# Reading a Lectin-Domain Interface, One Mutation at a Time

A tryptophan sits in a loop near the start of the target's chain. It is large, flat and mostly nonpolar, the kind of side chain a binder can cover. Around it lie a tyrosine on a nearby strand, several prolines and a few charged residues.

The target is a Ricin B lectin domain-containing protein from Suillus, and the sequence shown may be only one domain of it. The binder is a minibinder of 85 residues. Every structure and every verdict on binding below is computed; none has been measured in an experiment.

Target sequence: MSIVPWDGVYRIQNVAYPQQKIGLQDAIVVGRHEDSVDPCIEWEIKAKSVGDNSKITIQSESYNYVGADSEKVVYTTTPYEWNVSYREVGRWIIQDPTSGLLMYLPNSNDGTEVKVTRDGAGEVSYWRFIPVRPPSN

Starting binder: DKEFMERMERIARRFLSLPEGIAKEIAKGKSSPELVKEASERIWDHILLQDEVYELGPEAPEAKFERLYEILEELKELLEKQEAQ

Predicted complex (target, then binder):
Amino acid sequence: MSIVPWDGVYRIQNVAYPQQKIGLQDAIVVGRHEDSVDPCIEWEIKAKSVGDNSKITIQSESYNYVGADSEKVVYTTTPYEWNVSYREVGRWIIQDPTSGLLMYLPNSNDGTEVKVTRDGAGEVSYWRFIPVRPPSN
Amino acid sequence: DKEFMERMERIARRFLSLPEGIAKEIAKGKSSPELVKEASERIWDHILLQDEVYELGPEAPEAKFERLYEILEELKELLEKQEAQ
């Protein structure tokens, strides 16, 4: 039951700001540079549906999830399903199905909180899934 | 480079449909564990190589493109095997 992105461990890179990957700082979901101390930029992705569009969970090594609550991106113990949509190679959107808002990064600074927006204008709202290793057992 | 990106897009689009088809056949519950494992490994091999070629850009060796297409054909064959079960 896996479709692109296929189940596995990925880094999730912002297309506008390629040095930033979704990571953690003080249990806040942020854009992190790879050379940061303990950046937590590798996520277990499990895909539930097929085609150009998938529903995925994004889980850390600590078994917590990237989720959404009150139009904020949160780090939580509860599984959360994001809608991901293919636009072109290396460019996916990640949408909160509850609010319809898109994940984006507002700037290139290490530690900038990942946010959601209705006006997912261009590259700041596009993400690239960089494969790290096959799914965990 | 527009030509490189068009090549990558053609490969990516063809790839997207194959794991979808394979996942549907696996969900039917008739696929052998060995066939499921082989298919998953080939899918992951393609994902890794596609990303490598994407990173290399227009300078990527033709041999890597040829391998990407070869894996696509292997996945098509695996899908056909699963459909026959």

The tryptophan is the target's W6. In the starting model, the binder's helix 1 lies near the target's Y86 and V89, while helix 2 runs past W6, P131 and R128. Each trial changes the best design so far and is judged against it.

## W6, Y86 and the V89 loop

Q: Trial 1 makes F15D+I43Y, one mutation on each binder helix. How does the pair rank?

A: It ranks worse, so the starting design stays. Before the change, the binder's F15 has no steady contact with the target, and I43 rests against the target's W6. Afterwards Y43 still rests against W6, and D15 only grazes the target's I3. The contact at W6 survives, so the contacts don't explain the drop, and the trial can't say which mutation is responsible.

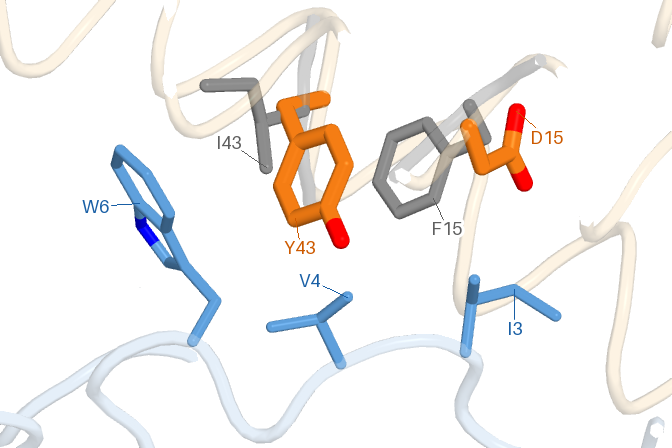
F15D and I43Y near the target's I3, V4 and W6, with the old side chains in gray, the new ones in orange and the target's residues in blue. These views use one predicted model apiece and draw its polar contacts as dashes; the text goes by what most predictions agree on, which may be fewer bonds.

Q: Trial 2 makes E9Y+R13Y, replacing two charged residues on helix 1 with tyrosines. What happens to the predicted binding?

A: The variant is predicted to bind far worse and is dropped. The binder's E9 starts with hydrogen bonds to the target's Y86 and to the backbone of V89, and it also touches E88. R13 pairs its charge with the target's D52 and lies against Y86. Y9 keeps only a contact with Y86, and Y13 has no steady contact. The likely reason is that tyrosine carries no charge to replace those polar links, though this trial doesn't separate the two positions.

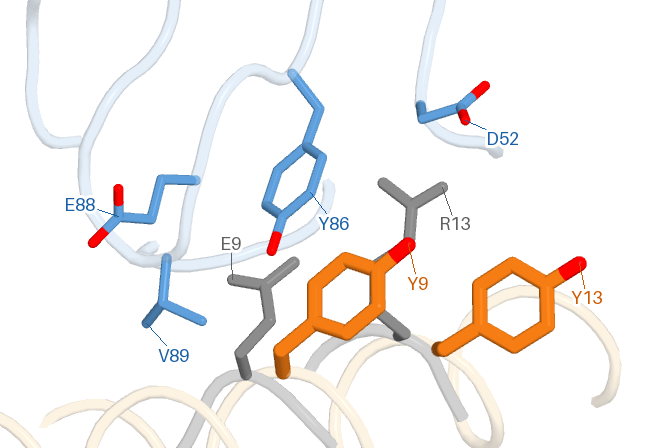
E9Y and R13Y beside the target's D52, Y86, E88 and V89.

Q: Trial 3 makes A12V+L16M, two nonpolar swaps on helix 1. Does the ranking move?

A: It stays about level, and the best design so far is kept. The binder's A12 touches the target's V89; V12 touches both V89 and Y86. L16 lies against Y86 and W92, while M16 reaches Y86, I3 and D52. Both positions stay nonpolar, which may be why so little changes. Elsewhere, E9 loses its hydrogen bond to the backbone of V89, so the extra contacts come with a loss.

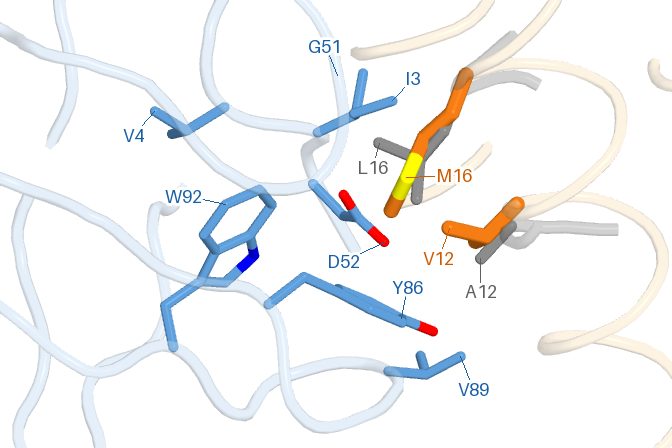
A12V and L16M near the target's I3, V4, G51, D52, Y86, V89 and W92.

Q: Trial 4 makes K24V on helix 1 and Y54D on helix 2. How does the pair fare?

A: It scores far below the best design so far and isn't carried forward. The binder's K24 has no steady contact at first, and V24 comes to rest on the target's Y86. Y54 begins against the target's V89, G90 and R128, but D54 holds nothing steadily. Losing a large aromatic side chain may contribute. The binder also settles in a different pose, however, so neither mutation can be blamed alone.

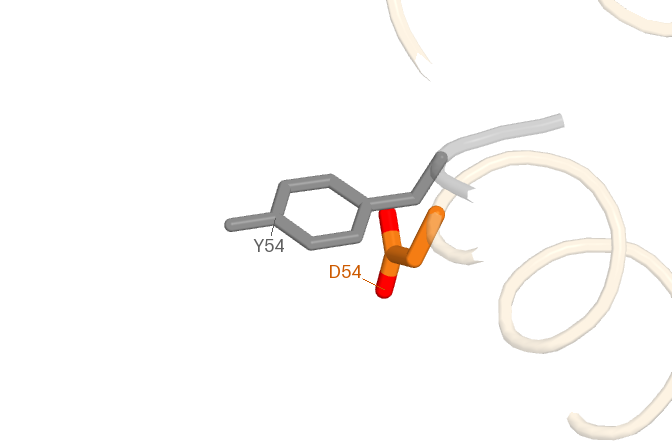
Y54D, with the old binder laid onto the new pose; no target residue is close enough to be drawn.

Q: Trial 5 makes S17E, a single mutation on helix 1. Does the added charge help?

A: No: the variant is far inferior by the score, and the best design so far stands. The binder's S17 makes no steady contact with the target, so there is no lost partner to point to. The model of the variant isn't reliable enough to read contacts from E17 either. The contacts leave this large drop unexplained.

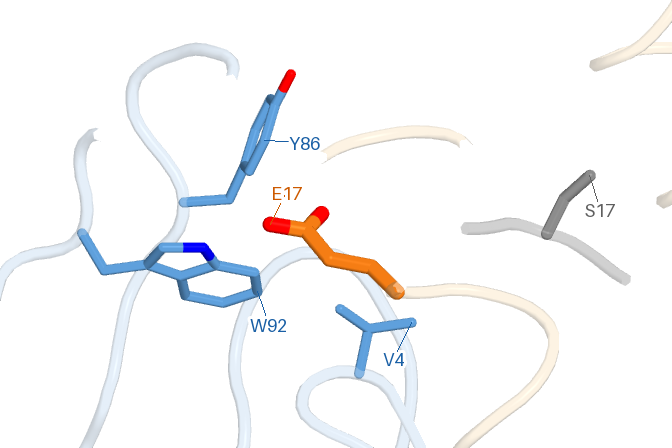
S17E laid onto the earlier design's pose, near the target's V4, Y86 and W92.

## P131 and the loops beside it

Q: Trial 6 makes L48I on helix 2, trading one branched nonpolar side chain for another. What changes?

A: Almost nothing: the two designs rank about equal, and L48 is kept. Both L48 and I48 rest against the target's P131. The two side chains are alike in size and equally nonpolar, which probably explains the tie.

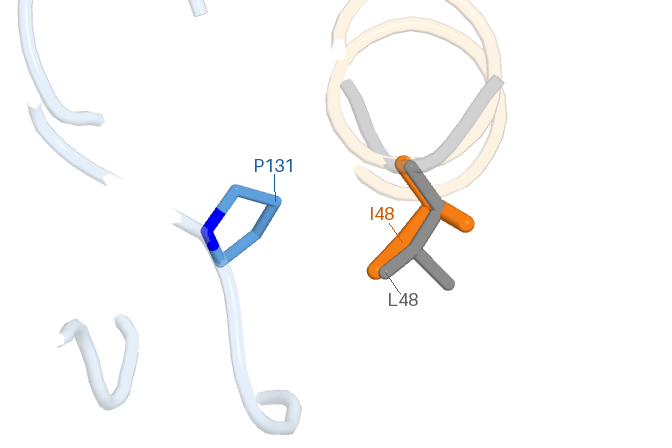
L48I against the target's P131.

Q: Trial 7 makes A12P, placing a proline within helix 1. How does it rank?

A: It ranks worse, and A12 stays. The binder's A12 touches the target's V89, whereas P12 touches S2 instead. Proline fits poorly inside a helix, so some local strain is a plausible reason. L16 picks up a contact with the target's G51, which doesn't rescue the ranking.

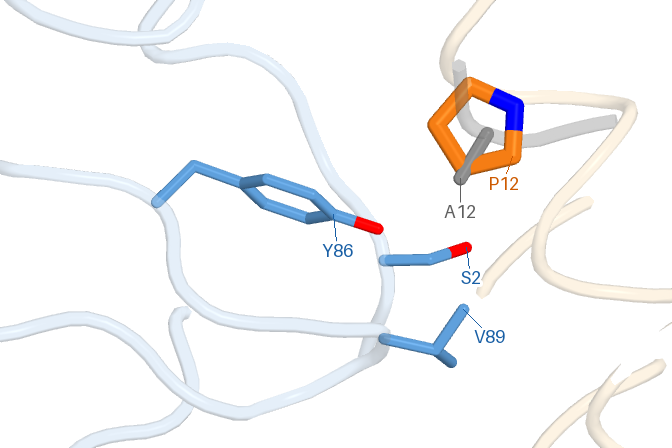
A12P near the target's S2, Y86 and V89.

## The patch from G8 to P134

Q: Trial 8 makes P19F on helix 1 and W44T on helix 2. What is the result?

A: The variant is predicted to bind far worse, so neither mutation is kept. In the best design so far, P19 rests against the target's W6. W44 spans a broad patch of the target: G8, Y10, P131, R133 and P134. The variant has no trustworthy pose, so its new contacts can't be read. Threonine is much smaller than tryptophan and could hardly cover that patch, but P19F changes at the same time.

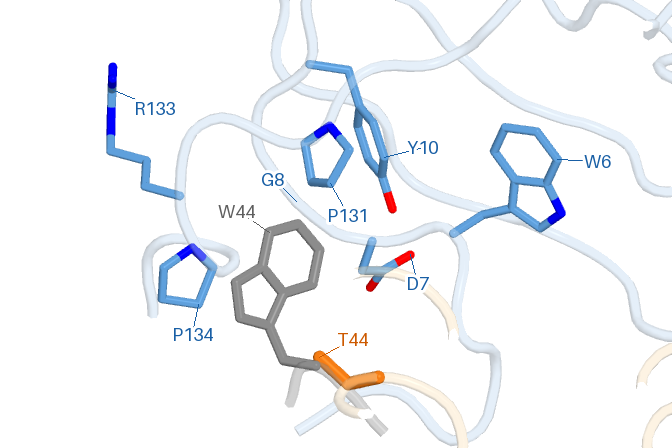
W44T near the target's W6, D7, G8, Y10, P131, R133 and P134.

Q: Trial 9 changes W44 alone, making W44I. Is a nonpolar side chain enough here?

A: Apparently not, since W44I scores far below the best design so far and is rejected. I44 keeps contact with the target's P134 but gives up G8, Y10, P131 and R133. With no second mutation to share the blame, the inference is firmer: this patch seems to need tryptophan's breadth, and being nonpolar doesn't suffice.

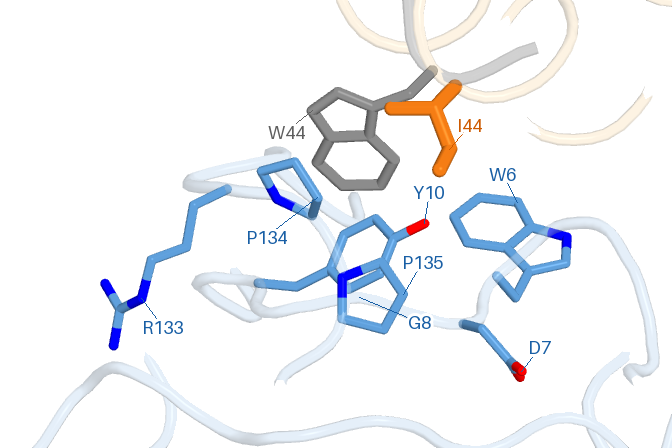
W44I near the target's W6, D7, G8, Y10, R133, P134 and P135.

## Across the face, from V89 to W6

Q: Trial 10 makes Q50F on helix 2, putting a large aromatic where a polar side chain was. Does it pay?

A: The ranking is essentially unchanged, and Q50 stays. The binder's Q50 only skims the target's V89, while F50 rests on both V89 and M1. M5 and E9 of the binder gain contact with V89 as well. More contact brings no predicted gain, and the contacts don't show why.

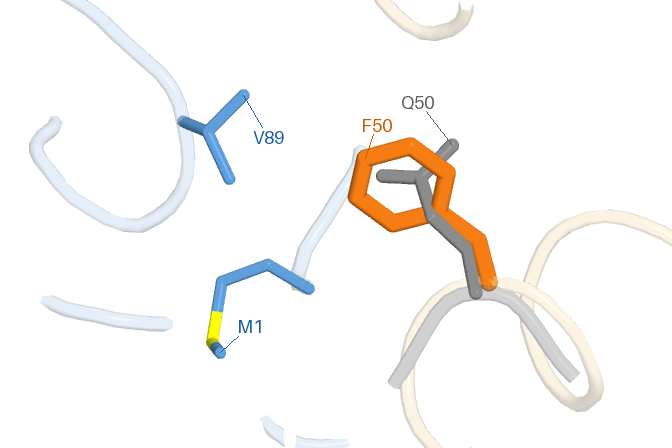
Q50F near the target's M1 and V89.

Q: Trial 11 makes R13Y by itself, without the E9Y that accompanied it earlier. How does it do?

A: It is inferior by the score, and R13 is retained. As before, the mutation removes the charge pairing with the target's D52 and the contact with Y86, leaving Y13 without a steady partner. New contacts from E9 to V89 and from L16 to G51 don't make up for it. Losing the positive charge near D52 is a reasonable explanation.

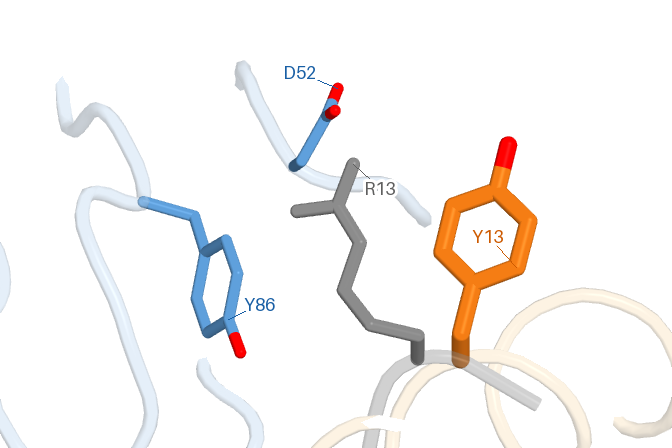
R13Y near the target's D52 and Y86.

Q: Trial 12 makes I43D+W44M, two neighbors on helix 2. Where does the pair land?

A: It ranks far worse and is set aside. The binder's I43 starts against the target's W6, and W44 covers the patch from G8 to P134. The variant's pose can't be trusted, so contacts for D43 and M44 are unknown. A charged aspartate is a poor match for a nonpolar neighbor such as W6, and methionine lacks tryptophan's flat ring, but the trial doesn't divide the loss between them.

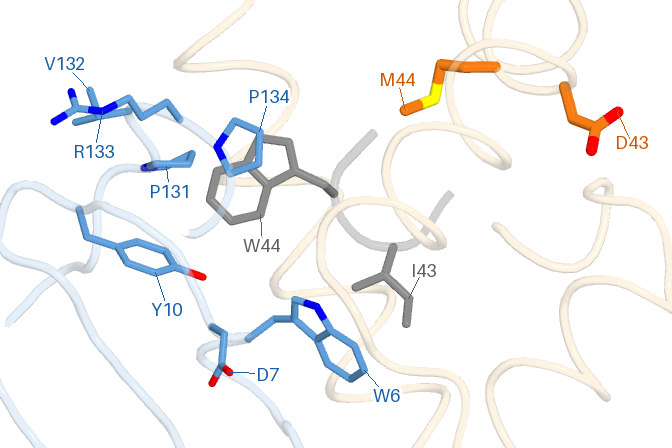
I43D and W44M laid onto the earlier design's pose, near the target's W6, D7, Y10, P131, V132, R133 and P134.

Q: Trial 13 makes E9D, which shortens an acidic side chain on helix 1. Does the length matter?

A: Not noticeably, as D9 scores about level with E9; the best design so far is unchanged. D9 keeps the hydrogen bond to the target's Y86 but loses the one to the backbone of V89, along with the contact to E88. Keeping the acid, and with it the link to Y86, may be what holds the ranking steady.

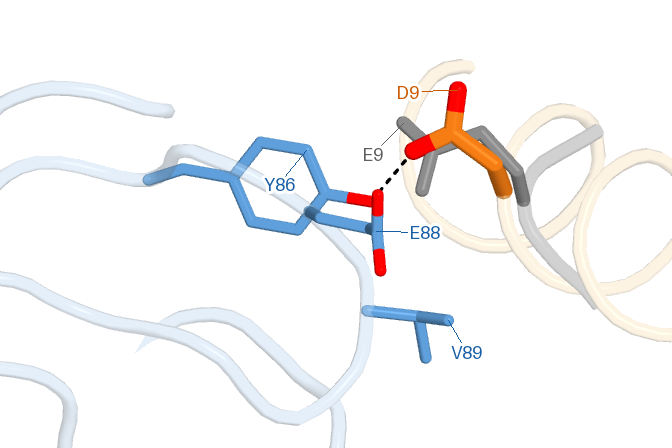
E9D near the target's Y86, E88 and V89.

## The R128 strand and its surroundings

Q: Trial 14 makes A12M on helix 1 and D51N on helix 2. Does the pair improve on the best design so far?

A: It does: the variant is expected to enhance affinity, and both mutations are carried forward. The binder's A12 touched the target's V89, and the longer M12 touches Y86 instead. D51 paired its charge with the target's R128; N51 hydrogen-bonds to R128 and, like D51, rests on P131. M5 also gains contact with V89. The larger nonpolar side chain at 12 may help, but no trial tests either mutation alone, so the credit stays shared.

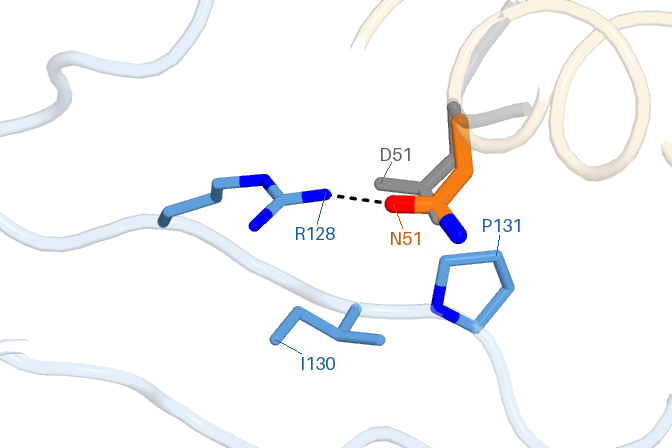
D51N near the target's R128, I130 and P131.

Q: Trial 15 starts from that new best and makes I43Y+W44Y. Can two tyrosines do the work?

A: The pair ranks worse, so I43 and W44 remain. In this design I43 has no steady contact, and Y43 gains one with the target's W6. Y44 hydrogen-bonds to the backbone of the target's R133 and still touches R133 and P134, but it no longer reaches G8, Y10 or P131. Tyrosine is aromatic yet smaller than tryptophan, so reduced coverage is a likely part of the loss.

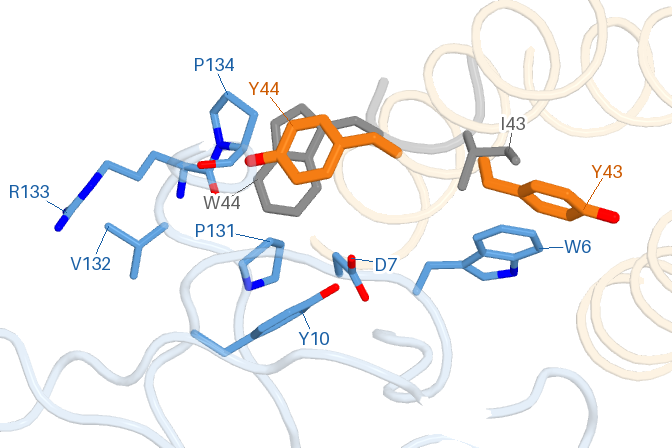
I43Y and W44Y near the target's W6, D7, Y10, P131, V132, R133 and P134.

Q: Trial 16 makes E20G on helix 1 and N51R on helix 2. What does the exchange do?

A: It is expected to reduce affinity by a wide margin, and both mutations are discarded. The binder's E20 rests on the target's V50, which G20 only grazes. N51 gives up its hydrogen bond to R128; R51 touches I130 and P131 and hydrogen-bonds to the backbone of P131. Placing a positive charge near the target's positive R128 is a plausible problem, though E20G may share the blame. New contacts made by M12 and W44 don't offset the drop.

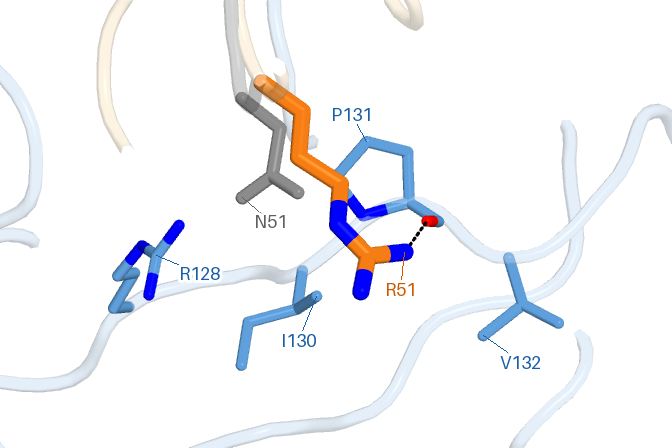
N51R near the target's R128, I130, P131 and V132.

## The first loop and W92

Q: Trial 17 makes L16V on helix 1, a small trim to a nonpolar side chain. Is it tolerated?

A: It scores below the best design so far, and L16 stays. The binder's L16 lies against the target's Y86 and W92; V16 has no steady contact with either. Valine is shorter, so it probably falls short of both rings.

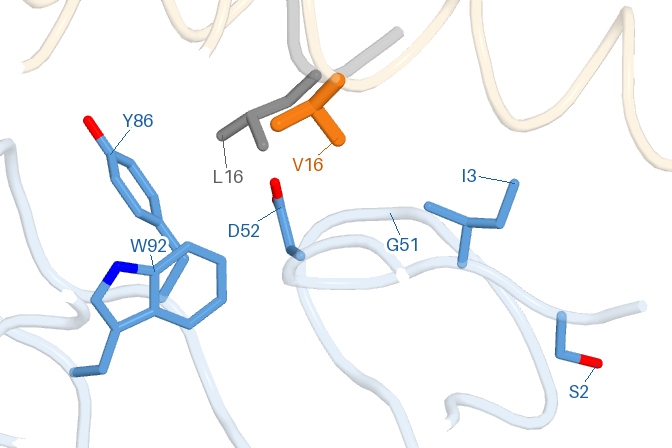
L16V near the target's S2, I3, G51, D52, Y86 and W92.

Q: Trial 18 makes P19Q on helix 1, replacing a proline with a polar side chain. How does it rank?

A: It is superior by the score and becomes the best design so far. In the design it replaces, P19 only brushes the target's I3. Q19 hydrogen-bonds to the backbone of V4 and rests against W6. Glutamine is polar and flexible, so it can plausibly serve both neighbors. L16 trades its contact with W92 for one with I3, and E20 gains one with M1.

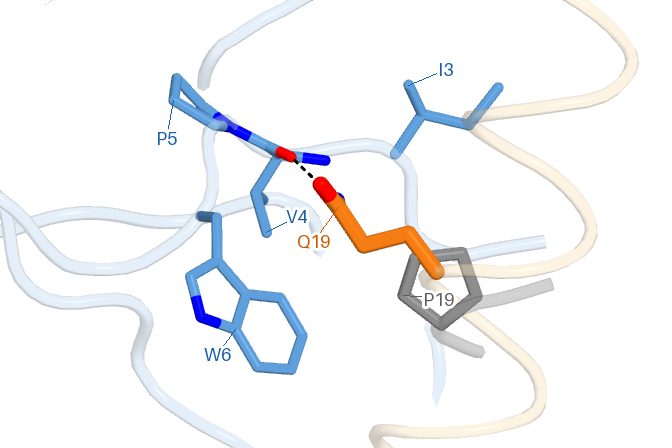
P19Q near the target's I3, V4, P5 and W6.

## The whole interface

The overall best is the design from trial 18. It carries A12M, D51N and P19Q, and it ranks far better than the starting design.

Final binder: DKEFMERMERIMRRFLSLQEGIAKEIAKGKSSPELVKEASERIWDHILLQNEVYELGPEAPEAKFERLYEILEELKELLEKQEAQ

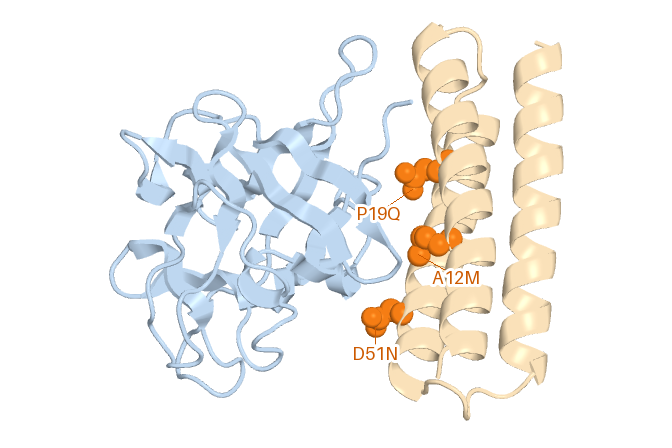
The whole final complex, with the target in pale blue, the binder in pale orange, and the side chains that differ from the start as orange spheres.

## What this target wants from a binder

The predictions favor a broad aromatic anchor at binder position 44. W44 covers the target's G8, Y10, P131, R133 and P134, and every replacement tried ranks lower, although only W44I was tested alone. Next to it, position 43 faces W6; no replacement there ranked well, but none was tested by itself.

On helix 1, the predictions favor an acid at position 9 to hold Y86, with either length acceptable, and arginine over tyrosine at position 13. Position 16 wants a nonpolar side chain long enough to reach Y86, so leucine suits it and valine doesn't. Methionine at position 12 appears in the best design, but its benefit isn't separated from that of D51N, and proline there is best avoided. Glutamine at position 19 has the clearest support of the new side chains, because it was tested alone and joins the V4 backbone to W6.

On helix 2, a small nonpolar side chain at position 48 suits P131. Near R128, a neutral or acidic partner at position 51 looks safer than a positive one, with the caution that N51R came with E20G. The predictions also advise against S17E, for reasons the contacts don't reveal. Finally, added contact isn't a goal in itself: Q50F touches more of the target and ranks no better.